The target is Gem-associated protein 6: MNEWMKKSPLEWQDYVYKEVRVTASEKNEYKGWVLTTDPVSANIVLVNFLEDGTVAVTGVMGHAVQTVETLNEDNQEVREKLMHMFMPEESKAYNPEDLEKRKISLKSWLEKNHIPITEQGESQSTLCVAGVLTIEPPYGPEDCSSSNEIILSRVQDLIQGHLTTSQ

The starting design was a 70-residue minibinder: QSLRRYFIRPIIGINDKGKEVLELKLFDLNTKRWRSKIFEKKDDGKYYPTKNPNFREIDPSKKEAFTIIL

This is the structural model for those sequences.
Amino acid sequence: MNEWMKKSPLEWQDYVYKEVRVTASEKNEYKGWVLTTDPVSANIVLVNFLEDGTVAVTGVMGHAVQTVETLNEDNQEVREKLMHMFMPEESKAYNPEDLEKRKISLKSWLEKNHIPITEQGESQSTLCVAGVLTIEPPYGPEDCSSSNEIILSRVQDLIQGHLTTSQ
Amino acid sequence: QSLRRYFIRPIIGINDKGKEVLELKLFDLNTKRWRSKIFEKKDDGKYYPTKNPNFREIDPSKKEAFTIIL
């Protein structure tokens, strides 16, 4: 266990929202703003906001970390950008008619595969499996969430099978 | 400090085109729910979003780092 992994969660947390330079075991260096650390693996997640508006996310595995050097303390502008990163992104603009067709198609597919599914939410836009998994618009594999990792993986596989056969 | 939102668990694989794939399993600490996202490695060594889900898991223990382009 390296020195980084021996630190406490409070010590890891102190780096969140700071800019750091991480030196890894193969002498590679990774620079960026710390978004989070994983308390199980000690992995460090770094973010760089590129000039063209793209975002680069670098994960450094905890077992590979040799040193972590703070380059800049946090500031409010960067903190706000980091806090909004994993909010649902607008990946594609779907009109309401397209979203409804996607919902109906997926619901039918899941029912064919013996998955009981209900519509929930204010506009009936959320698909729900047995109260443990939800599928939000635009109803792709990445739009699933569940408290049960096994059910998540199964339903994601079924959704991808649907997308492969129907486009 | 703000509450951390995710644990991130990477899974490394090879898709049906022989390309390396990265699946990130994300556990949202606020909702207590899992999500995942899948990325395909391109010639620059970085991972980009993909809709091709078909991959076989390979040994993840040798990976030092990964970079995803959003």

The binder's C-terminal strand paired with a target strand running from Val55 to Met61. Its first strand lay against the target's Pro39, Val45 and Phe86, while its Arg9, Lys25 and residues 33 to 35 met a polar patch around target Ser145 and Glu149. All structures and binding effects described here came from prediction, not from experiment.

## Variant 1: R4Y and E23I

Binder Arg4 rested against target Gln13, and binder Glu23 grazed target Gln156. The R4Y/E23I variant, built from the starting design, was predicted to bind neither more strongly nor more weakly. Neither new residue held a consistent contact, but the binder shifted and gained packing around target Leu152 and Gln160, perhaps in compensation. The start remained the running best.

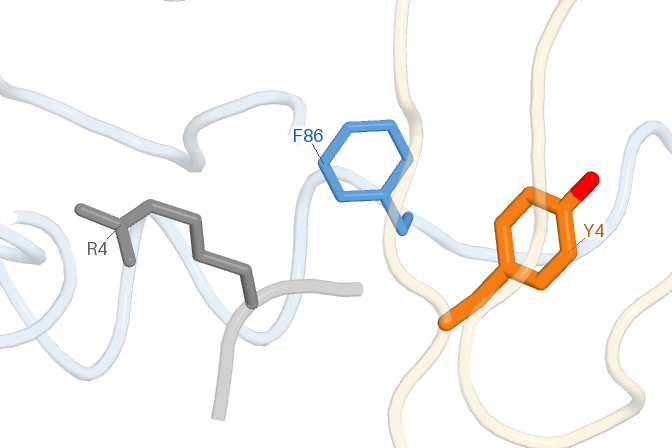
R4Y near target Phe86, with the old binder overlaid on the new pose, the old side chain gray, the new one orange and target residues blue. The close-ups each come from a single predicted structure, whose polar contacts are dashed; the text goes by what most predictions agree on, which may be fewer bonds.

## Variant 2: F66H

In the binder's terminal strand, Phe66 paired with the backbone of target Gly59 and packed against Gly59 and Met61. Judged against the running best, F66H conferred no change in predicted binding. Histidine kept the pairing and the Met61 contact, suggesting that another flat ring could serve here.

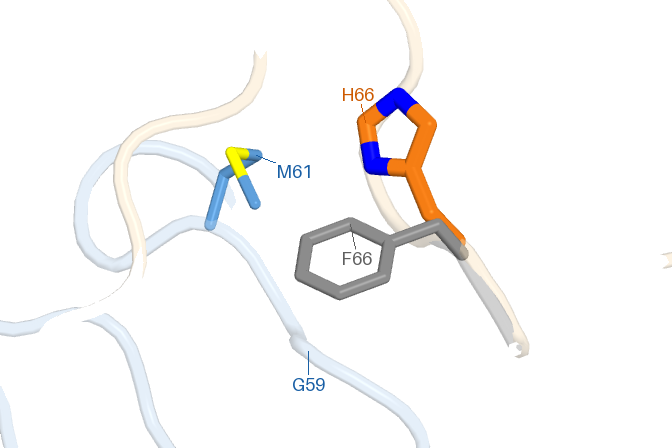
F66H beside target Gly59 and Met61.

## Variant 3: I68Y

Binder Ile68 formed a backbone hydrogen bond with target Val57. In silico, the I68Y variant's affinity declined relative to the running best. The bond survived, although binder Pro10 lost contact with target Met61. The bulky ring may have fitted poorly, but the local contacts offered no clear explanation.

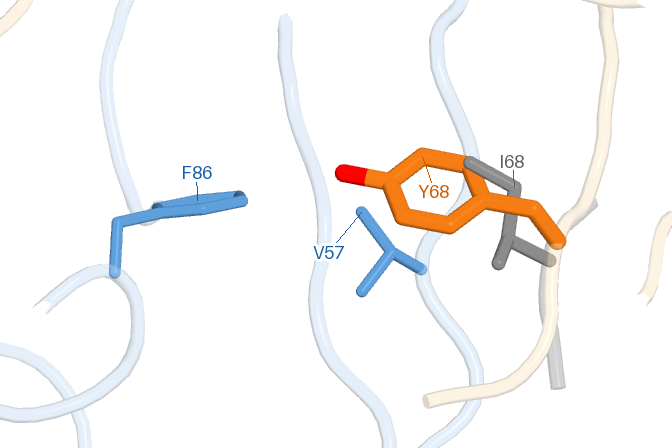
I68Y with target Val57 and Phe86.

## Variant 4: W34F and P53L

Binder Trp34 paired with the backbone of target Ser146 and lay against Glu149, while the binder's loop residue Pro53 touched target Gln160. Next to the running best, the W34F/P53L variant was predicted to bind equally well. Those contacts persisted, and Phe34 also reached target Ser147 and Leu53 target Pro141, without evident benefit.

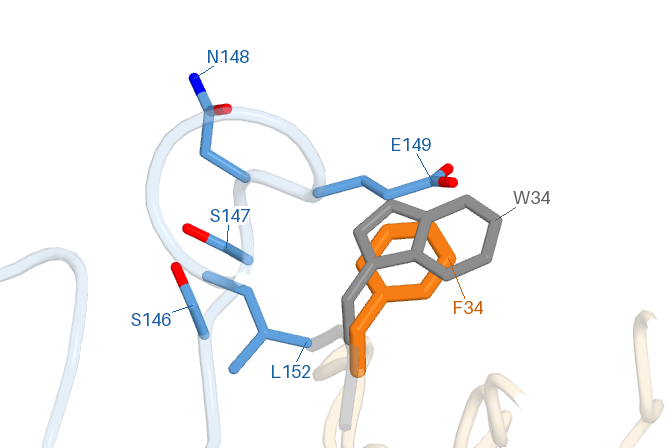
W34F among target Ser146, Ser147, Glu149 and Leu152.

## Variant 5: W34E

The W34E variant was built from the running best, putting an acid where the binder's ring had met target Glu149. It was modelled as neither the stronger nor the weaker binder. Glu34 made no lasting contact and the binder repositioned, so the tryptophan appeared dispensable.

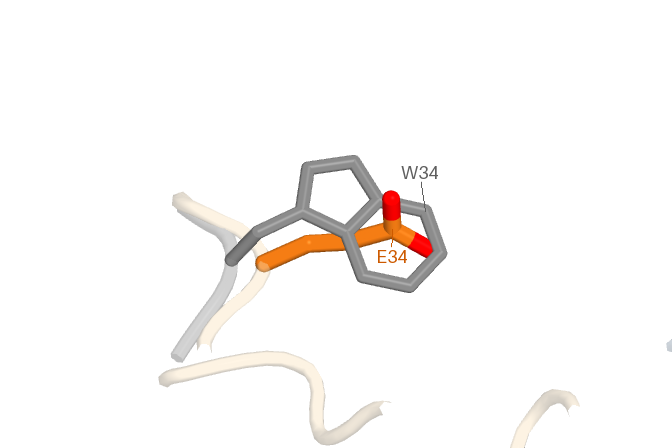
W34E with the old binder overlaid on the new pose and no target residue near enough to draw.

## Variant 6: Q1L and Y6M

Binder Gln1 brushed target Gln13, and binder Tyr6 packed against target Phe86 and hydrogen-bonded to its backbone. Judged against the running best, Q1L with Y6M left computed binding unchanged. Leu1 only skimmed target Met87, and Met6 target Asp38, suggesting that the tyrosine's contacts were not essential.

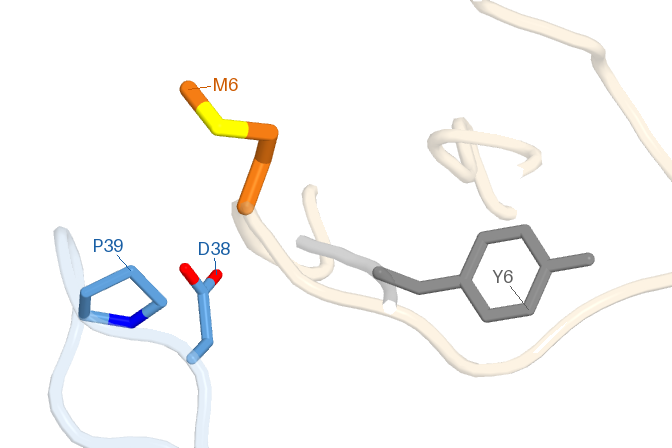
Y6M near target Asp38 and Pro39, with the old binder overlaid on the new pose.

## Variant 7: K25Q

Binder Lys25, in the second strand, formed a salt bridge with target Glu149 and a hydrogen bond with target Ser153. In silico, the K25Q variant's affinity was on par with the running best. The binder moved and Gln25 found no stable partner, so this salt bridge seemed to contribute little overall.

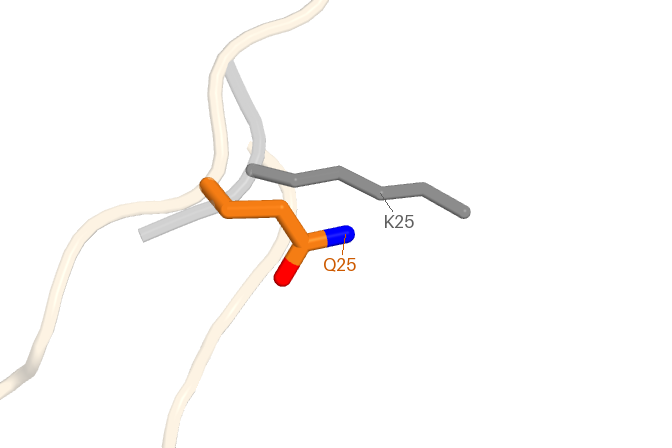
K25Q with the old binder overlaid on the new pose and no target residue within drawing range.

## Variant 8: E64D

The binder's loop residue Glu64 hydrogen-bonded to the target's Ser25, Glu26, Asn28 and Tyr30. Next to the running best, the E64D variant was expected to bind equally well. The shorter aspartate lost that network but kept backbone pairing with target Met61 and packing against Ala64. The lost bonds may have offered little advantage over bonds to water.

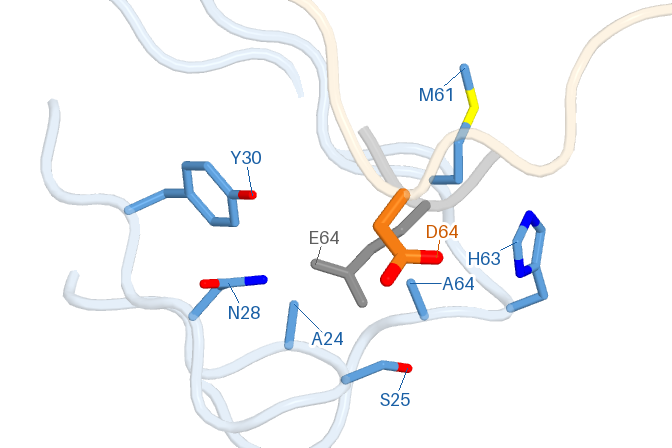
E64D with target Ser25, Asn28, Tyr30, Met61 and Ala64.

## Variant 9: F66D

The F66D variant was built from the running best, removing the binder ring that covered target Gly59 and Met61. It was by far the weaker binder in prediction. No reliable bound arrangement emerged, so its contacts could not be read. Burying a carboxylate against this nonpolar surface was probably too costly.

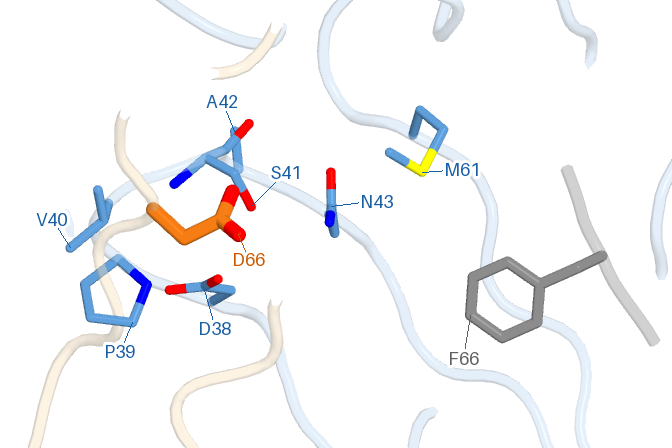
F66D overlaid on the earlier design's pose, near target Asp38, Pro39 and Met61.

## Variant 10: P53Y

Binder Pro53 touched only Gln160, on a target helix. Judged against the running best, P53Y conferred improved predicted binding. Tyr53 spread across the target's Pro141, Glu142 and Gln156, and its backbone hydrogen-bonded to Gln160. The large ring plausibly bridged loop and helix as proline could not. Binder Leu26 and Lys37 also gained contact with target Phe86. This variant became the running best.

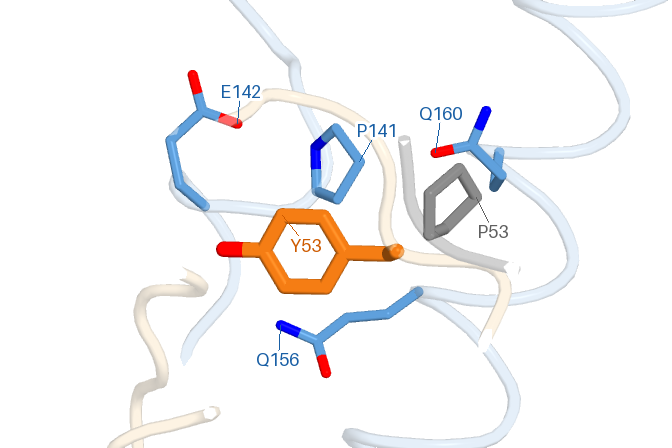
P53Y with target Pro141, Glu142, Gln156 and Gln160.

## Variant 11: K32Y and F66K

Binder Lys32 lightly touched target Ser147, while binder Phe66 covered target Gly59 and Met61. In silico, the K32Y/F66K variant's affinity declined sharply relative to the running best. Tyr32 stayed peripheral, and Lys66 kept the backbone pairing but lost the packing. Given F66D, charge at position 66 was the likelier cause, although neither substitution was tested alone.

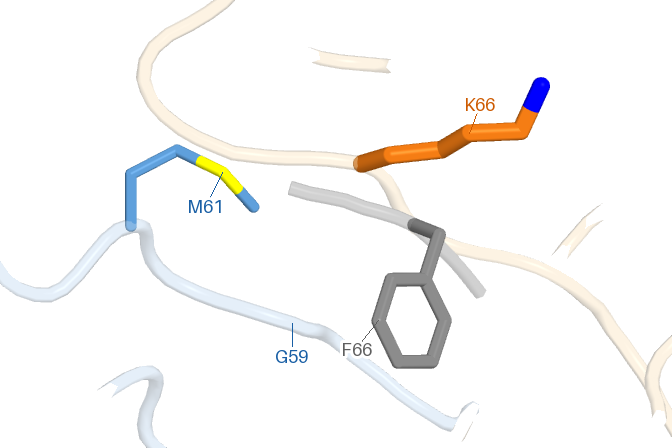
F66K beside target Gly59 and Met61.

## Variant 12: R9F

Arg9, in the binder's first strand, formed a salt bridge with target Glu149. Next to the running best, the R9F variant was predicted to bind far worse. Phe9 merely grazed target Asp38, and binder Leu3 and Arg4 lost contacts too. A phenyl ring cannot complement an acid, and this bridge apparently mattered more than that of binder Lys25.

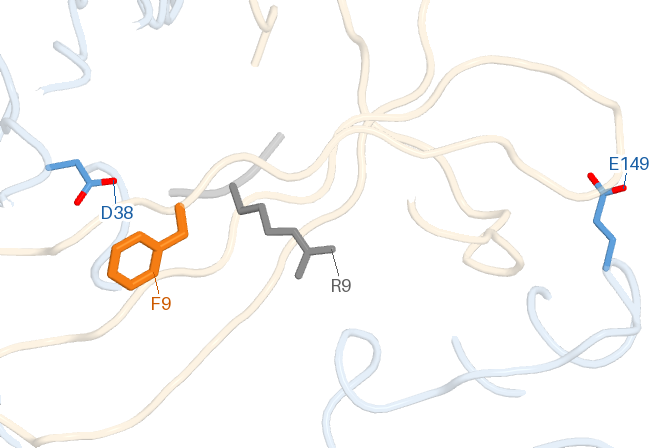
R9F with target Asp38 and Glu149.

## Variant 13: W34Y and R35Y

In the binder's third strand, Trp34 met target Ser146 and Glu149, and Arg35 leaned on target Ser145. The W34Y/R35Y variant, built from the running best, was computed to be neither stronger nor weaker. The tyrosines preserved those contacts and Tyr34 added target Ser147, consistent with a tolerant stretch of strand.

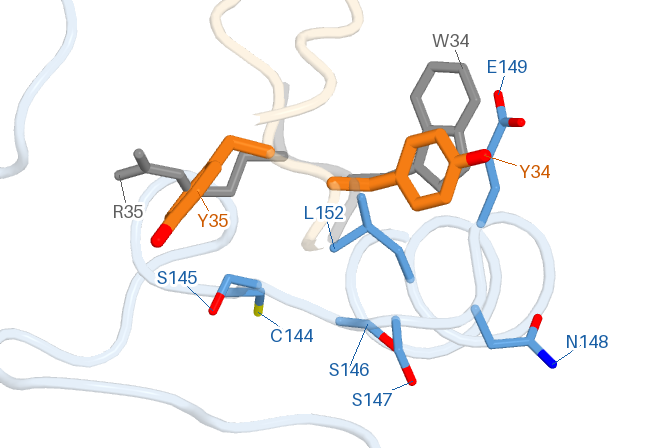
W34Y and R35Y along target Cys144 to Glu149 and Leu152.

## Variant 14: I8L and Y53R

Binder Ile8 sat against target Thr36 and Val45, and binder Tyr53 spanned target Pro141, Glu142 and Gln156. Judged against the running best, I8L with Y53R conferred no change in modelled binding. Leu8 touched target Val45 and Phe86, while Arg53 reached target Pro141 and Gln160 and hydrogen-bonded to Gln156. Arginine's length and flat, polar tip may have stood in for the ring. Neither substitution was kept.

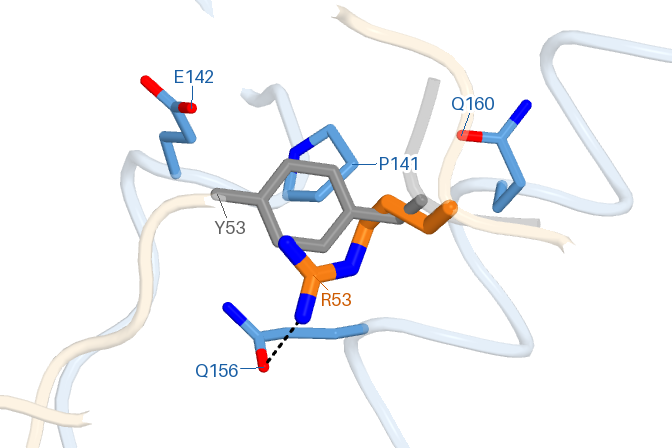
Y53R with target Pro141, Glu142, Gln156 and Gln160.

## Variant 15: K25Y and E64P

Binder Lys25 bridged to target Glu149, and binder Glu64 hydrogen-bonded to target Glu26, Asn28 and Tyr30. In silico, the K25Y/E64P variant's affinity declined relative to the running best. Tyr25 packed against target Glu149 and Leu152 and bonded to Gln156, while Pro64 retained only a backbone bond to target Met61. Both positions had tolerated lost contacts before, so tyrosine's bulk or proline's rigidity may have been responsible.

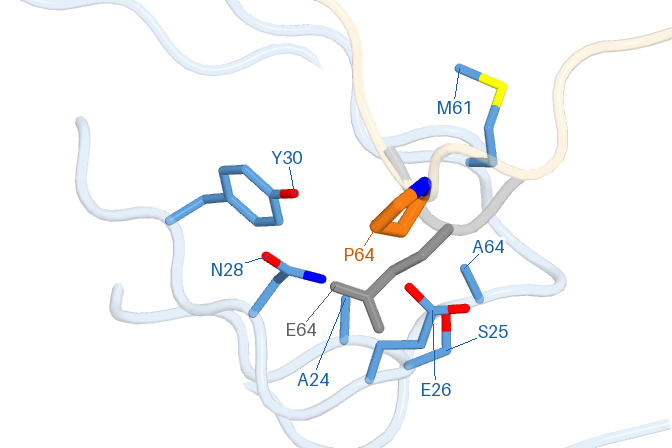
E64P with target Glu26, Asn28, Tyr30 and Met61.

## Variant 16: K37L and Y53A

Binder Lys37 lay against target Phe86, and binder Tyr53 covered the patch around target Pro141 and Gln156. Next to the running best, the K37L/Y53A variant was predicted to bind worse. Leu37 still reached Phe86, but Ala53 lost hold of the target and the binder shifted. Removal of the ring was the more plausible cause, though it was not isolated.

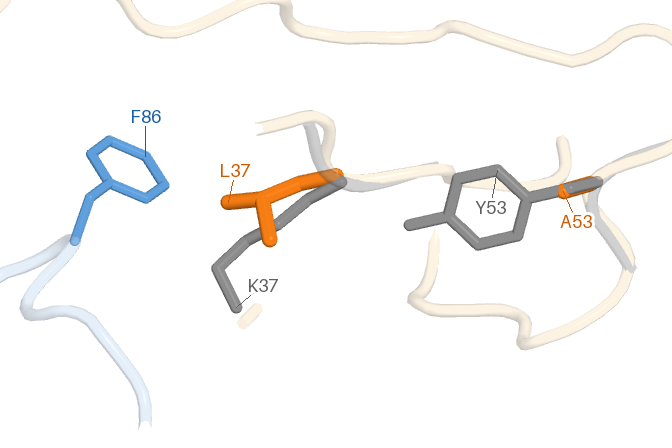
Y53A and K37L with target Phe86, the old binder overlaid on the new pose.

## Variant 17: A65H and I68M

Binder Ala65 touched target Tyr30 and Val60, and binder Ile68 paired with target Val57. The A65H/I68M variant was built from the running best and was predicted to be the stronger binder. His65 both packed against Tyr30 and hydrogen-bonded to it. Met68 kept its backbone bond and added packing against Val57, perhaps because a flexible chain could settle where tyrosine had not. Either substitution or both could explain the gain, and both entered the running best.

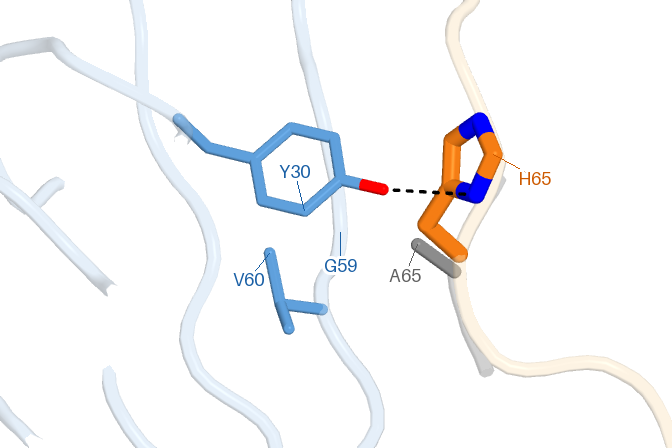
A65H with target Tyr30, Gly59 and Val60.

## Variant 18: L3G

Leu3, in the binder's N-terminal loop, hydrogen-bonded through its backbone to target Tyr17. Judged against the running best, L3G conferred no change in predicted binding. Glycine made the same bond, which presumably needed no side chain. The substitution was not carried forward.

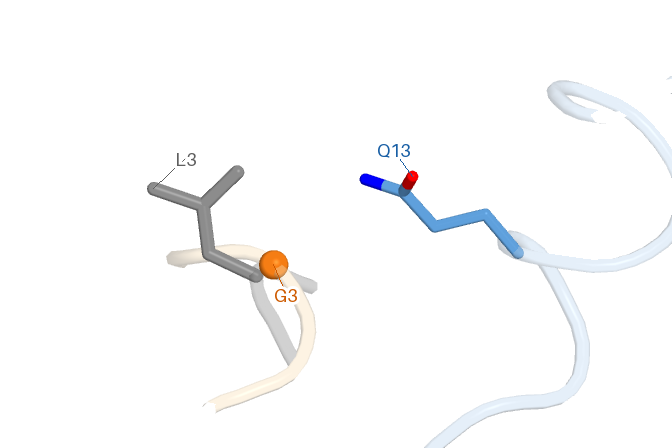
L3G near target Gln13.

## The best design and what the target favored

The overall best carried P53Y, A65H and I68M and was predicted to bind far better than the start: QSLRRYFIRPIIGINDKGKEVLELKLFDLNTKRWRSKIFEKKDDGKYYPTKNYNFREIDPSKKEHFTMIL

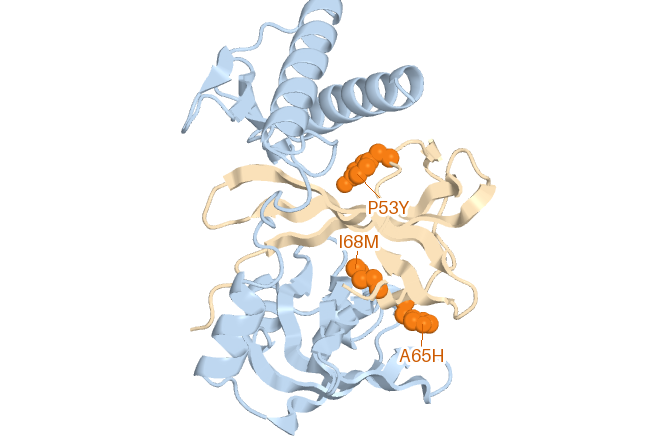
The final complex, with the target pale blue, the binder pale orange and the side chains introduced by P53Y, A65H and I68M as orange spheres.

The predictions favored a binder strand paired along target Val55 to Met61, with a ring, phenylalanine or histidine, at binder position 66. On that strand, His65 and Met68 were favored as a pair, facing target Tyr30 and Val57. Elsewhere, the predictions favored binder Arg9 opposite target Glu149, and a large side chain with a polar end at binder position 53, tyrosine or possibly arginine, reaching target Pro141 and Gln156.

The binder substitutions to avoid were charge at position 66, phenylalanine in place of Arg9 and tyrosine at 68. Alanine at 53 and the combination of Tyr25 with Pro64 also looked unfavorable, on the evidence of double substitutions. Binder positions 3, 4, 6, 34 and 35 accepted quite different side chains, and K25Q and E64D shed polar contacts at no predicted cost, so a contact in the model did not by itself mark a residue as important.